Side-chain changes in a minibinder against penicillinase repressor

The target was the penicillinase repressor from Clostridia: MNSKNKISEAELEIMKIVWERQEAVASSDIVGILKKRCGWEDTTVYTMLSKLVKKGALLREKKAVSYYSAALSEEEYTLEQTERLIDRLFSGDSRQLVSMLVENNKISREDIHSLRQFWEDETDG

The starting design was a 68-residue minibinder: SDESKELLVRLFLGALQKGNPRLYDIVEEAIEATGNEEILEAFRRMREAYEATGDKDPVYRFLEFLAS

All structures and outcomes here were computed predictions, with no experimental test behind them.

The binder had four helices. Helix 1 laid Leu7, Leu8, Leu11 and Phe12 along a hydrophobic target surface that included Ile86, Phe90, Val98 and Leu115. Helix 2 ran past target Leu101, Lys106 and Ile107, and helix 3 touched target Leu89. Helix 4 met a more charged region, where binder Tyr60 sat among target Leu12, Lys16, Trp19 and Glu74. Each candidate was made from, and compared with, the best design so far, called the incumbent. All mutations were in the binder.

1. Grafting Phe12 to Leu onto the starting design loosened its predicted grip. The helix 1 phenylalanine had rested against target Leu85, Ile86 and Phe90. Leucine kept the hydrophobic character in a smaller, branched shape, but the candidate could not be placed reliably, so the cause remained unclear.

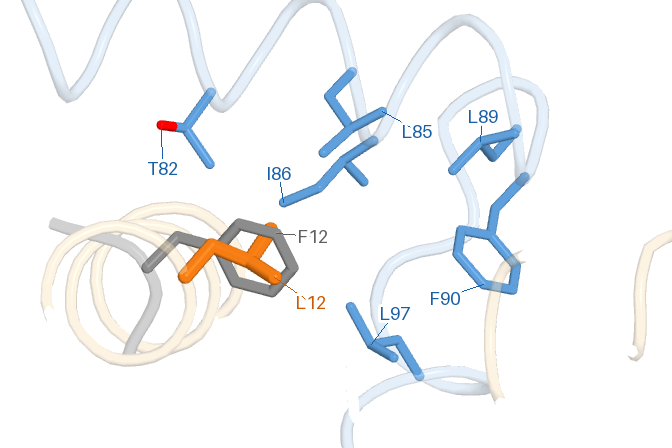
Phe12 to Leu near target Leu85, Ile86 and Phe90, with the old side chain gray, the new one orange and target residues blue. Only one of the repeated predictions is pictured each time, with dashes for its possible hydrogen bonds; the text counts only contacts that most of the models share.

2. As a result of Leu11 to Lys, Leu13 to Ile and Ile39 to Lys, predicted affinity was lost. Binder Leu11 had touched target Leu115, Leu13 target Thr78 and Leu79, and Ile39 target Leu89. Putting charges against leucines was plausibly costly, though no dependable pose emerged and no mutation was isolated.

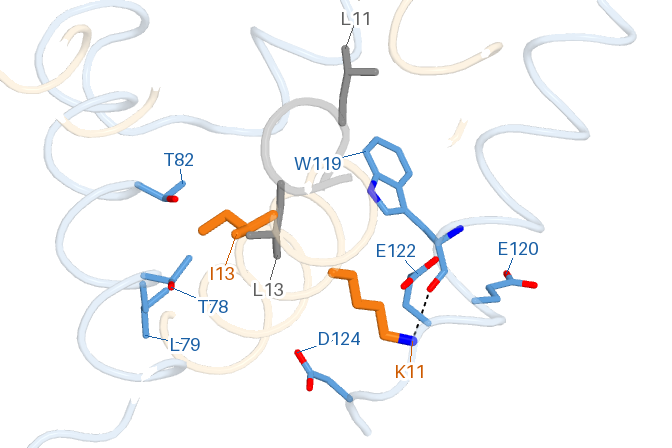
Leu13 to Ile and Leu11 to Lys, with target Thr78, Leu79 and Trp119.

3. As far as modelled binding went, combining Asp2 to Arg, Lys18 to Ile and Gly19 to Leu was detrimental. Asp2 had formed a salt bridge with target Arg95, so reversing its charge may have caused repulsion. In the binder's loop, Lys18 had leaned on target Phe118, while Gly19 had no lasting partner. The new arrangement was uncertain.

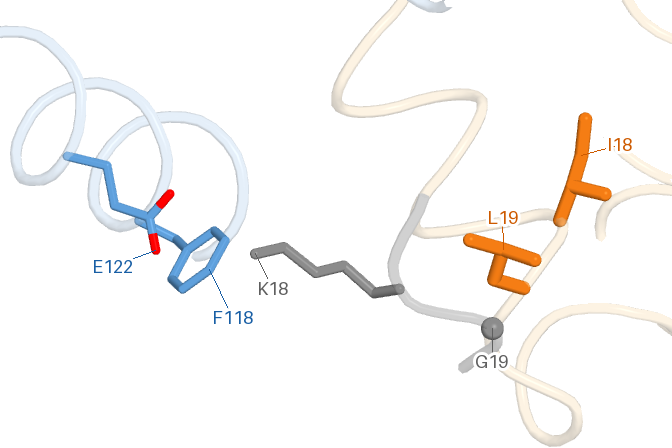
Lys18 to Ile and Gly19 to Leu, overlaid on the earlier pose beside target Phe118 and Glu122.

4. With Phe12 to Tyr, computed affinity decreased. Tyrosine added a hydroxyl to the ring that had faced target Leu85, Ile86 and Phe90, whose side chains offer no hydrogen-bond partner. That mismatch was a possible cause, but there was no trustworthy structure to confirm it.

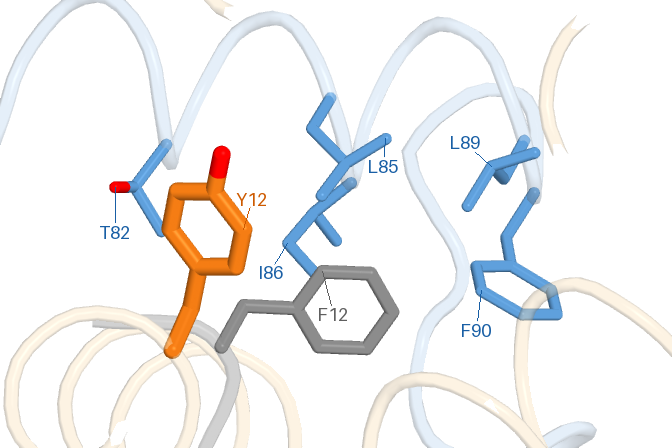
Phe12 to Tyr, with target Leu85, Ile86 and Phe90.

5. Introducing Gln17 to Phe, Ile39 to Leu and Ser68 to Gln weakened the predicted grip, leaving the starting design as incumbent. Phenylalanine could not replace the side-chain hydrogen bond from loop residue Gln17 to the backbone of target Glu75. Ile39's contact with target Leu89 and Ser68's backbone bond to target Arg88 might also have suffered, but the pose was unresolved.

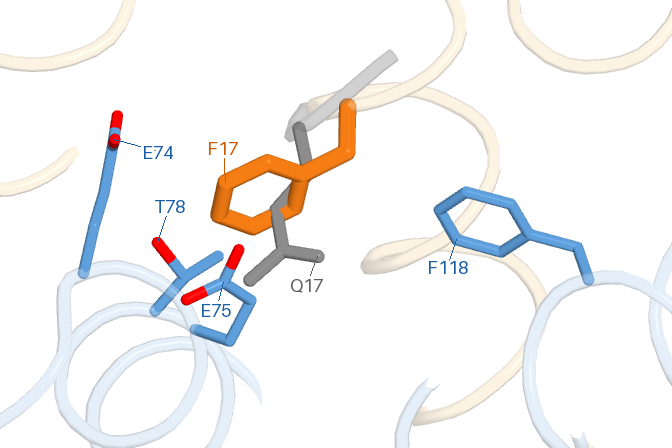
Gln17 to Phe, with target Glu75, Thr78 and Phe118.

6. As a result of Glu29 to Trp, predicted affinity was gained, and this candidate became the incumbent. The helix 2 glutamate had paired with target Lys106, whereas tryptophan spread across target Met100, Leu101, Asn104 and Lys106. Burying its broad ring apparently outweighed losing that salt bridge and the small contacts of binder Ala30 and Ala33.

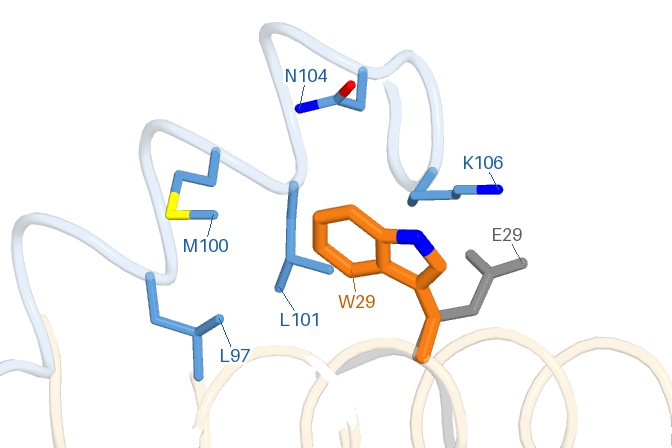
Glu29 to Trp, with target Met100, Leu101, Asn104 and Lys106.

7. For modelled binding, Leu11 to Tyr was detrimental. This helix 1 position left target Leu115 to touch target Ile107 and hydrogen-bond with Asp111, while binder Arg10 lost target Trp119. The new polar bond seemingly did not repay the disturbed packing.

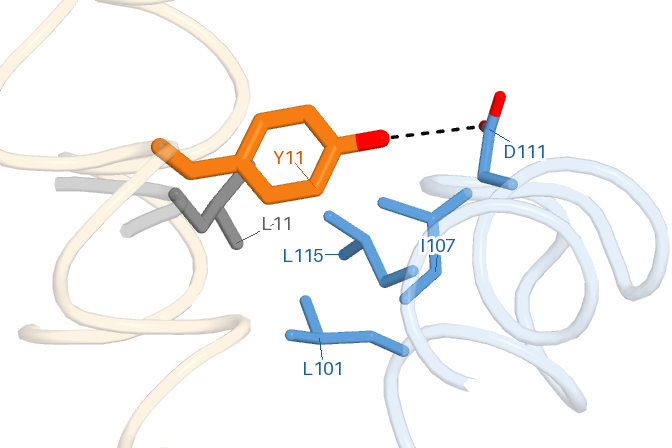
Leu11 to Tyr, with target Ile107, Asp111 and Leu115.

8. After Leu7 to Val, computed affinity roughly held. The shorter side chain still reached target Val98, Ile112 and Leu115, suggesting that this patch accepted either aliphatic residue. Without a clear gain, the incumbent kept leucine.

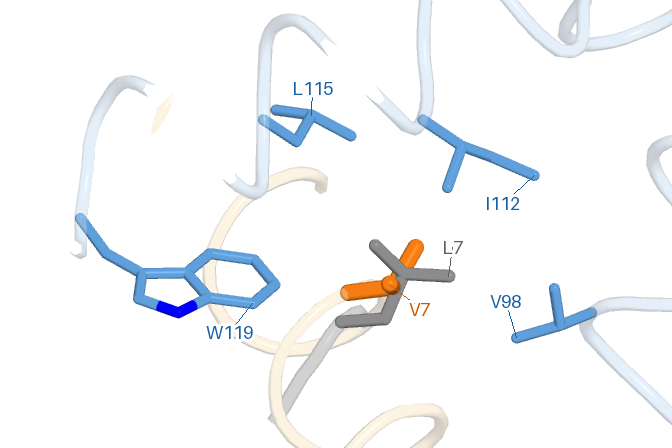
Leu7 to Val, with target Val98, Ile112 and Leu115.

9. Grafting Leu16 to Arg onto the incumbent greatly loosened its predicted grip. Leu16, at the end of helix 1, had only grazed target Thr82, and the candidate had no reliable placement. The contacts did not explain so large a loss.

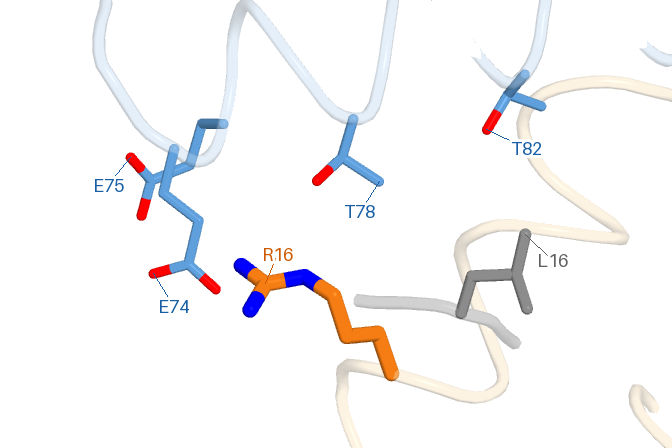
Leu16 to Arg, overlaid on the earlier pose beside target Thr78 and Thr82.

10. As a result of Arg10 to Trp, Phe12 to Tyr and Lys56 to Arg, much predicted affinity was lost. Arg10 had engaged target Leu115 and Trp119, and Lys56 had paired with target Glu74. The tyrosine had already been unfavorable alone, but without a credible pose or separate tests, the other mutations' share was unknown.

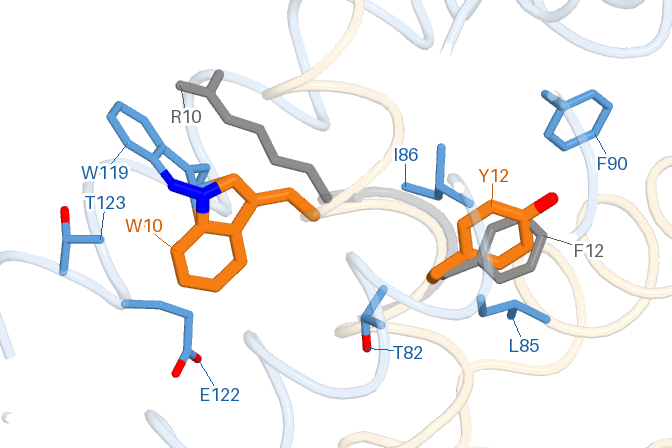
Arg10 to Trp and Phe12 to Tyr, with target Ile86, Phe90 and Trp119.

11. As far as computed binding went, Asp57 to Tyr was about neutral and was not kept. This helix 4 position traded a salt bridge with target Lys16 for packing against target Leu12, Glu13 and Lys16, plus hydrogen bonds to Glu13 and the Glu9 backbone. Binder Lys5 and Ala67 lost contacts elsewhere, so gains and losses may have cancelled.

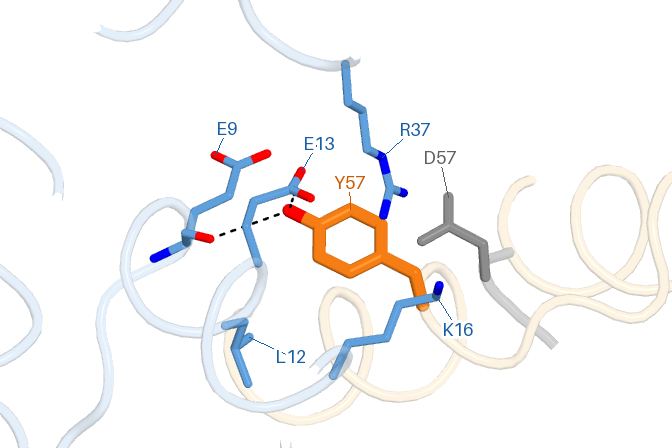
Asp57 to Tyr, with target Glu9, Leu12, Glu13 and Lys16.

12. With Ala67 to Asp, predicted affinity changed little, and the incumbent stayed. Near the binder's C-terminus, aspartate retained the backbone hydrogen bond to target Lys6 and added a salt bridge to target Arg84. Such pairs often barely repay the cost of shedding water, which may have applied here.

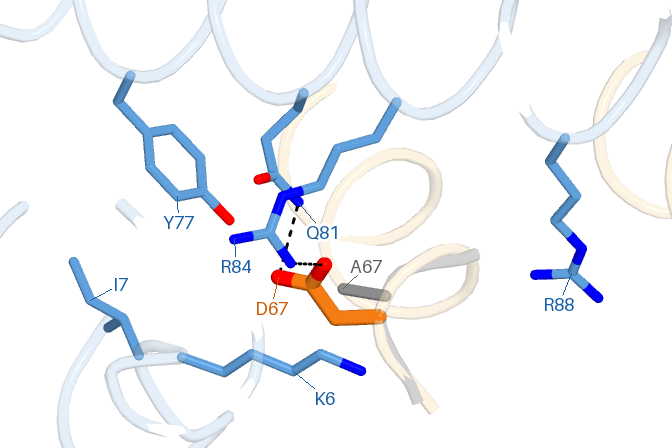
Ala67 to Asp, with target Lys6 and Arg84.

13. Introducing Leu13 to Gln left the modelled grip essentially unchanged, so leucine remained. It had lain against target Thr78 and Leu79, whereas glutamine touched target Leu79 and Thr82 and hydrogen-bonded to the Glu75 backbone. This partly polar patch appeared to accommodate either chemistry.

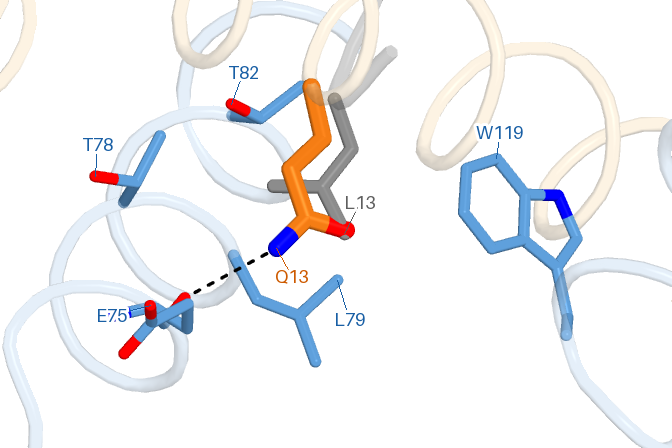
Leu13 to Gln, with target Glu75, Thr78, Leu79 and Thr82.

14. As a result of Arg10 to Ala, predicted affinity was gained, and the mutation joined Trp29 in the incumbent. Alanine gave up a hydrogen bond to the backbone of target Leu115 but still touched that residue and target Trp119. Binder Glu6 and Val9 now also reached Trp119, and binder Leu13 reached target Phe118. Removing the long side chain probably let helix 1 settle against these aromatic rings.

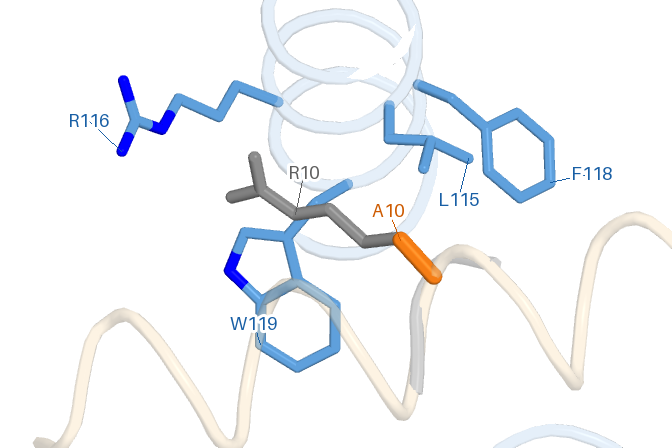
Arg10 to Ala, with target Leu115, Phe118 and Trp119.

15. For computed binding, Glu64 to Arg was roughly neutral and was not carried forward. The helix 4 glutamate had touched target Leu12 and sat against the like-charged Glu9. Arginine instead met target Ser8 and hydrogen-bonded to the Ile7 backbone. Any relief from repulsion may have been offset by losing the old packing.

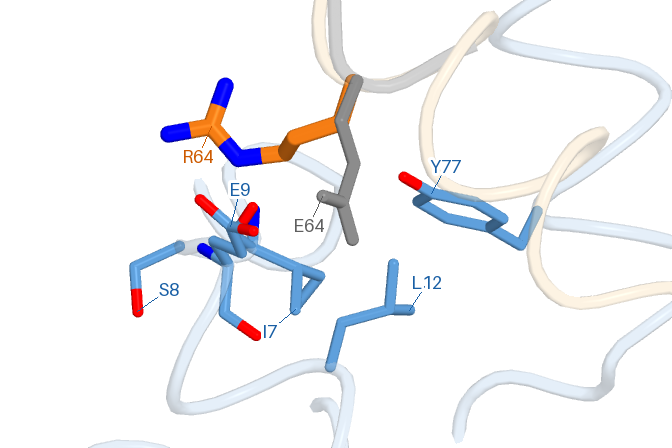
Glu64 to Arg, with target Ile7, Ser8, Glu9 and Leu12.

16. With Phe12 to Val, Glu64 to Leu and Leu66 to Ala, predicted affinity increased, and all three entered the incumbent. Val12 touched target Thr82 instead of the phenylalanine's hydrophobic partners. Leu64 rested on target Glu9 without charge repulsion. Ala66 kept its backbone bond to target Arg88 but released target Leu85, which binder Phe62 now contacted. The smaller side chains may have allowed repacking, though no single mutation could be credited.

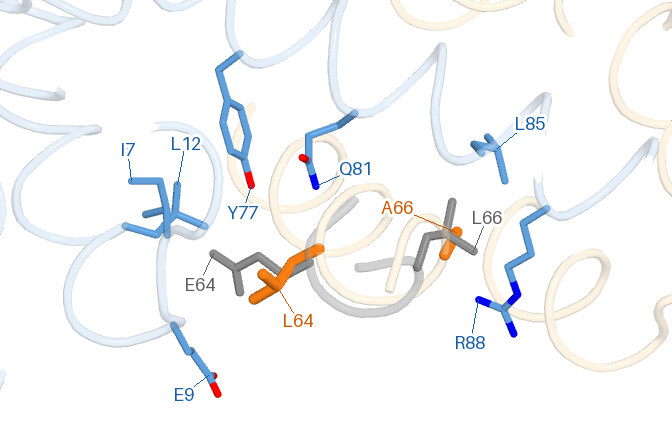
Glu64 to Leu and Leu66 to Ala, with target Glu9, Leu85 and Arg88.

17. Grafting Leu7 to Arg, Arg61 to Ser and Ala67 to Lys onto the incumbent sharply loosened its predicted grip. Arg7 lost target Val98 and Leu115 and approached the target's positive Arg116. Ser61 gave up salt bridges to target Glu9 and Glu13, while Lys67 faced target Arg84. Each change looked electrostatically unfavorable, but their effects could not be separated.

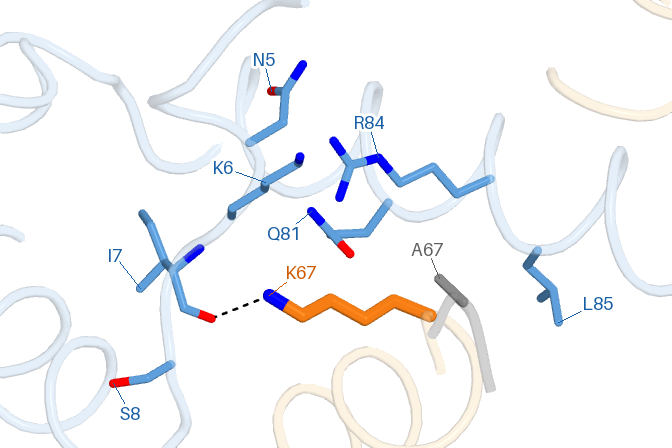
Ala67 to Lys, with target Lys6, Gln81 and Arg84.

18. When Ala67 to Asp was tried on this newer incumbent, predicted affinity was neither clearly gained nor lost, and alanine stayed. Aspartate formed salt bridges with target Lys6 and Arg84 and a backbone bond to target Arg88. Binder Ile39 and Phe65 lost their own contacts with Arg88, perhaps cancelling the benefit.

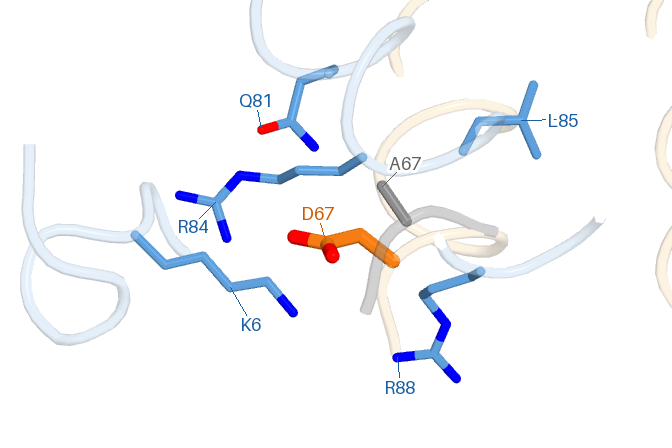
Ala67 to Asp, with target Lys6, Arg84 and Arg88.

19. As far as modelled binding went, Trp29 to Arg was detrimental. Arginine still touched target Lys106 but lost target Met100, Leu101 and Asn104. Like the original glutamate, it left that patch uncovered, suggesting that a broad ring suited this site better than either charge.

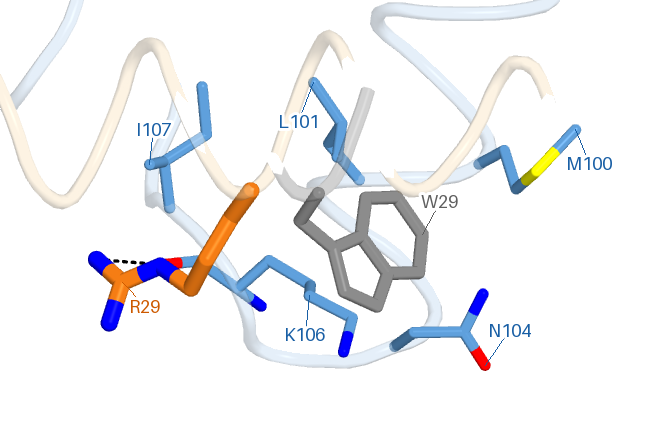
Trp29 to Arg, with target Met100, Leu101, Asn104 and Lys106.

Candidate 16 was the best overall and was predicted to bind far better than the start. It carried Arg10 to Ala, Phe12 to Val, Glu29 to Trp, Glu64 to Leu and Leu66 to Ala.

Its sequence was: SDESKELLVALVLGALQKGNPRLYDIVEWAIEATGNEEILEAFRRMREAYEATGDKDPVYRFLLFAAS

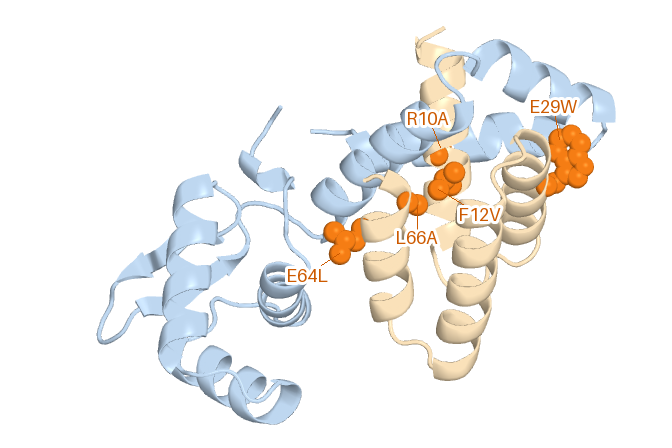
The final complex, with the target pale blue, the binder pale orange and side chains that differ from the start as orange spheres.

Against this target, the predictions favored an aliphatic face on helix 1, with binder Leu7, Leu8, Val9 and Leu11 covering the surface around target Ile86, Val98 and Leu115. The clearest gains came from a small side chain at binder position 10, beside target Trp119, and a broad aromatic one at 29, over target Met100 and Leu101. Position 12 followed no simple size rule: leucine and tyrosine ranked below phenylalanine, while valine was tried only alongside Leu64 and Ala66, in a favorable set.

On helix 4, the favored design kept Tyr60 packed and complemented the target's charges, pairing binder Lys56, Asp57 and Arg61 with target Glu74, Lys16 and the Glu9 and Glu13 pair, respectively. Extra polar contacts at binder positions 13, 57 and 67 brought no clear benefit. The predictions argued against tyrosine at 11 and arginine at 16 or 29. Less directly, through combined mutations, they also disfavored charging the hydrophobic positions 7, 11 and 39, or placing positive side chains beside the target's arginines.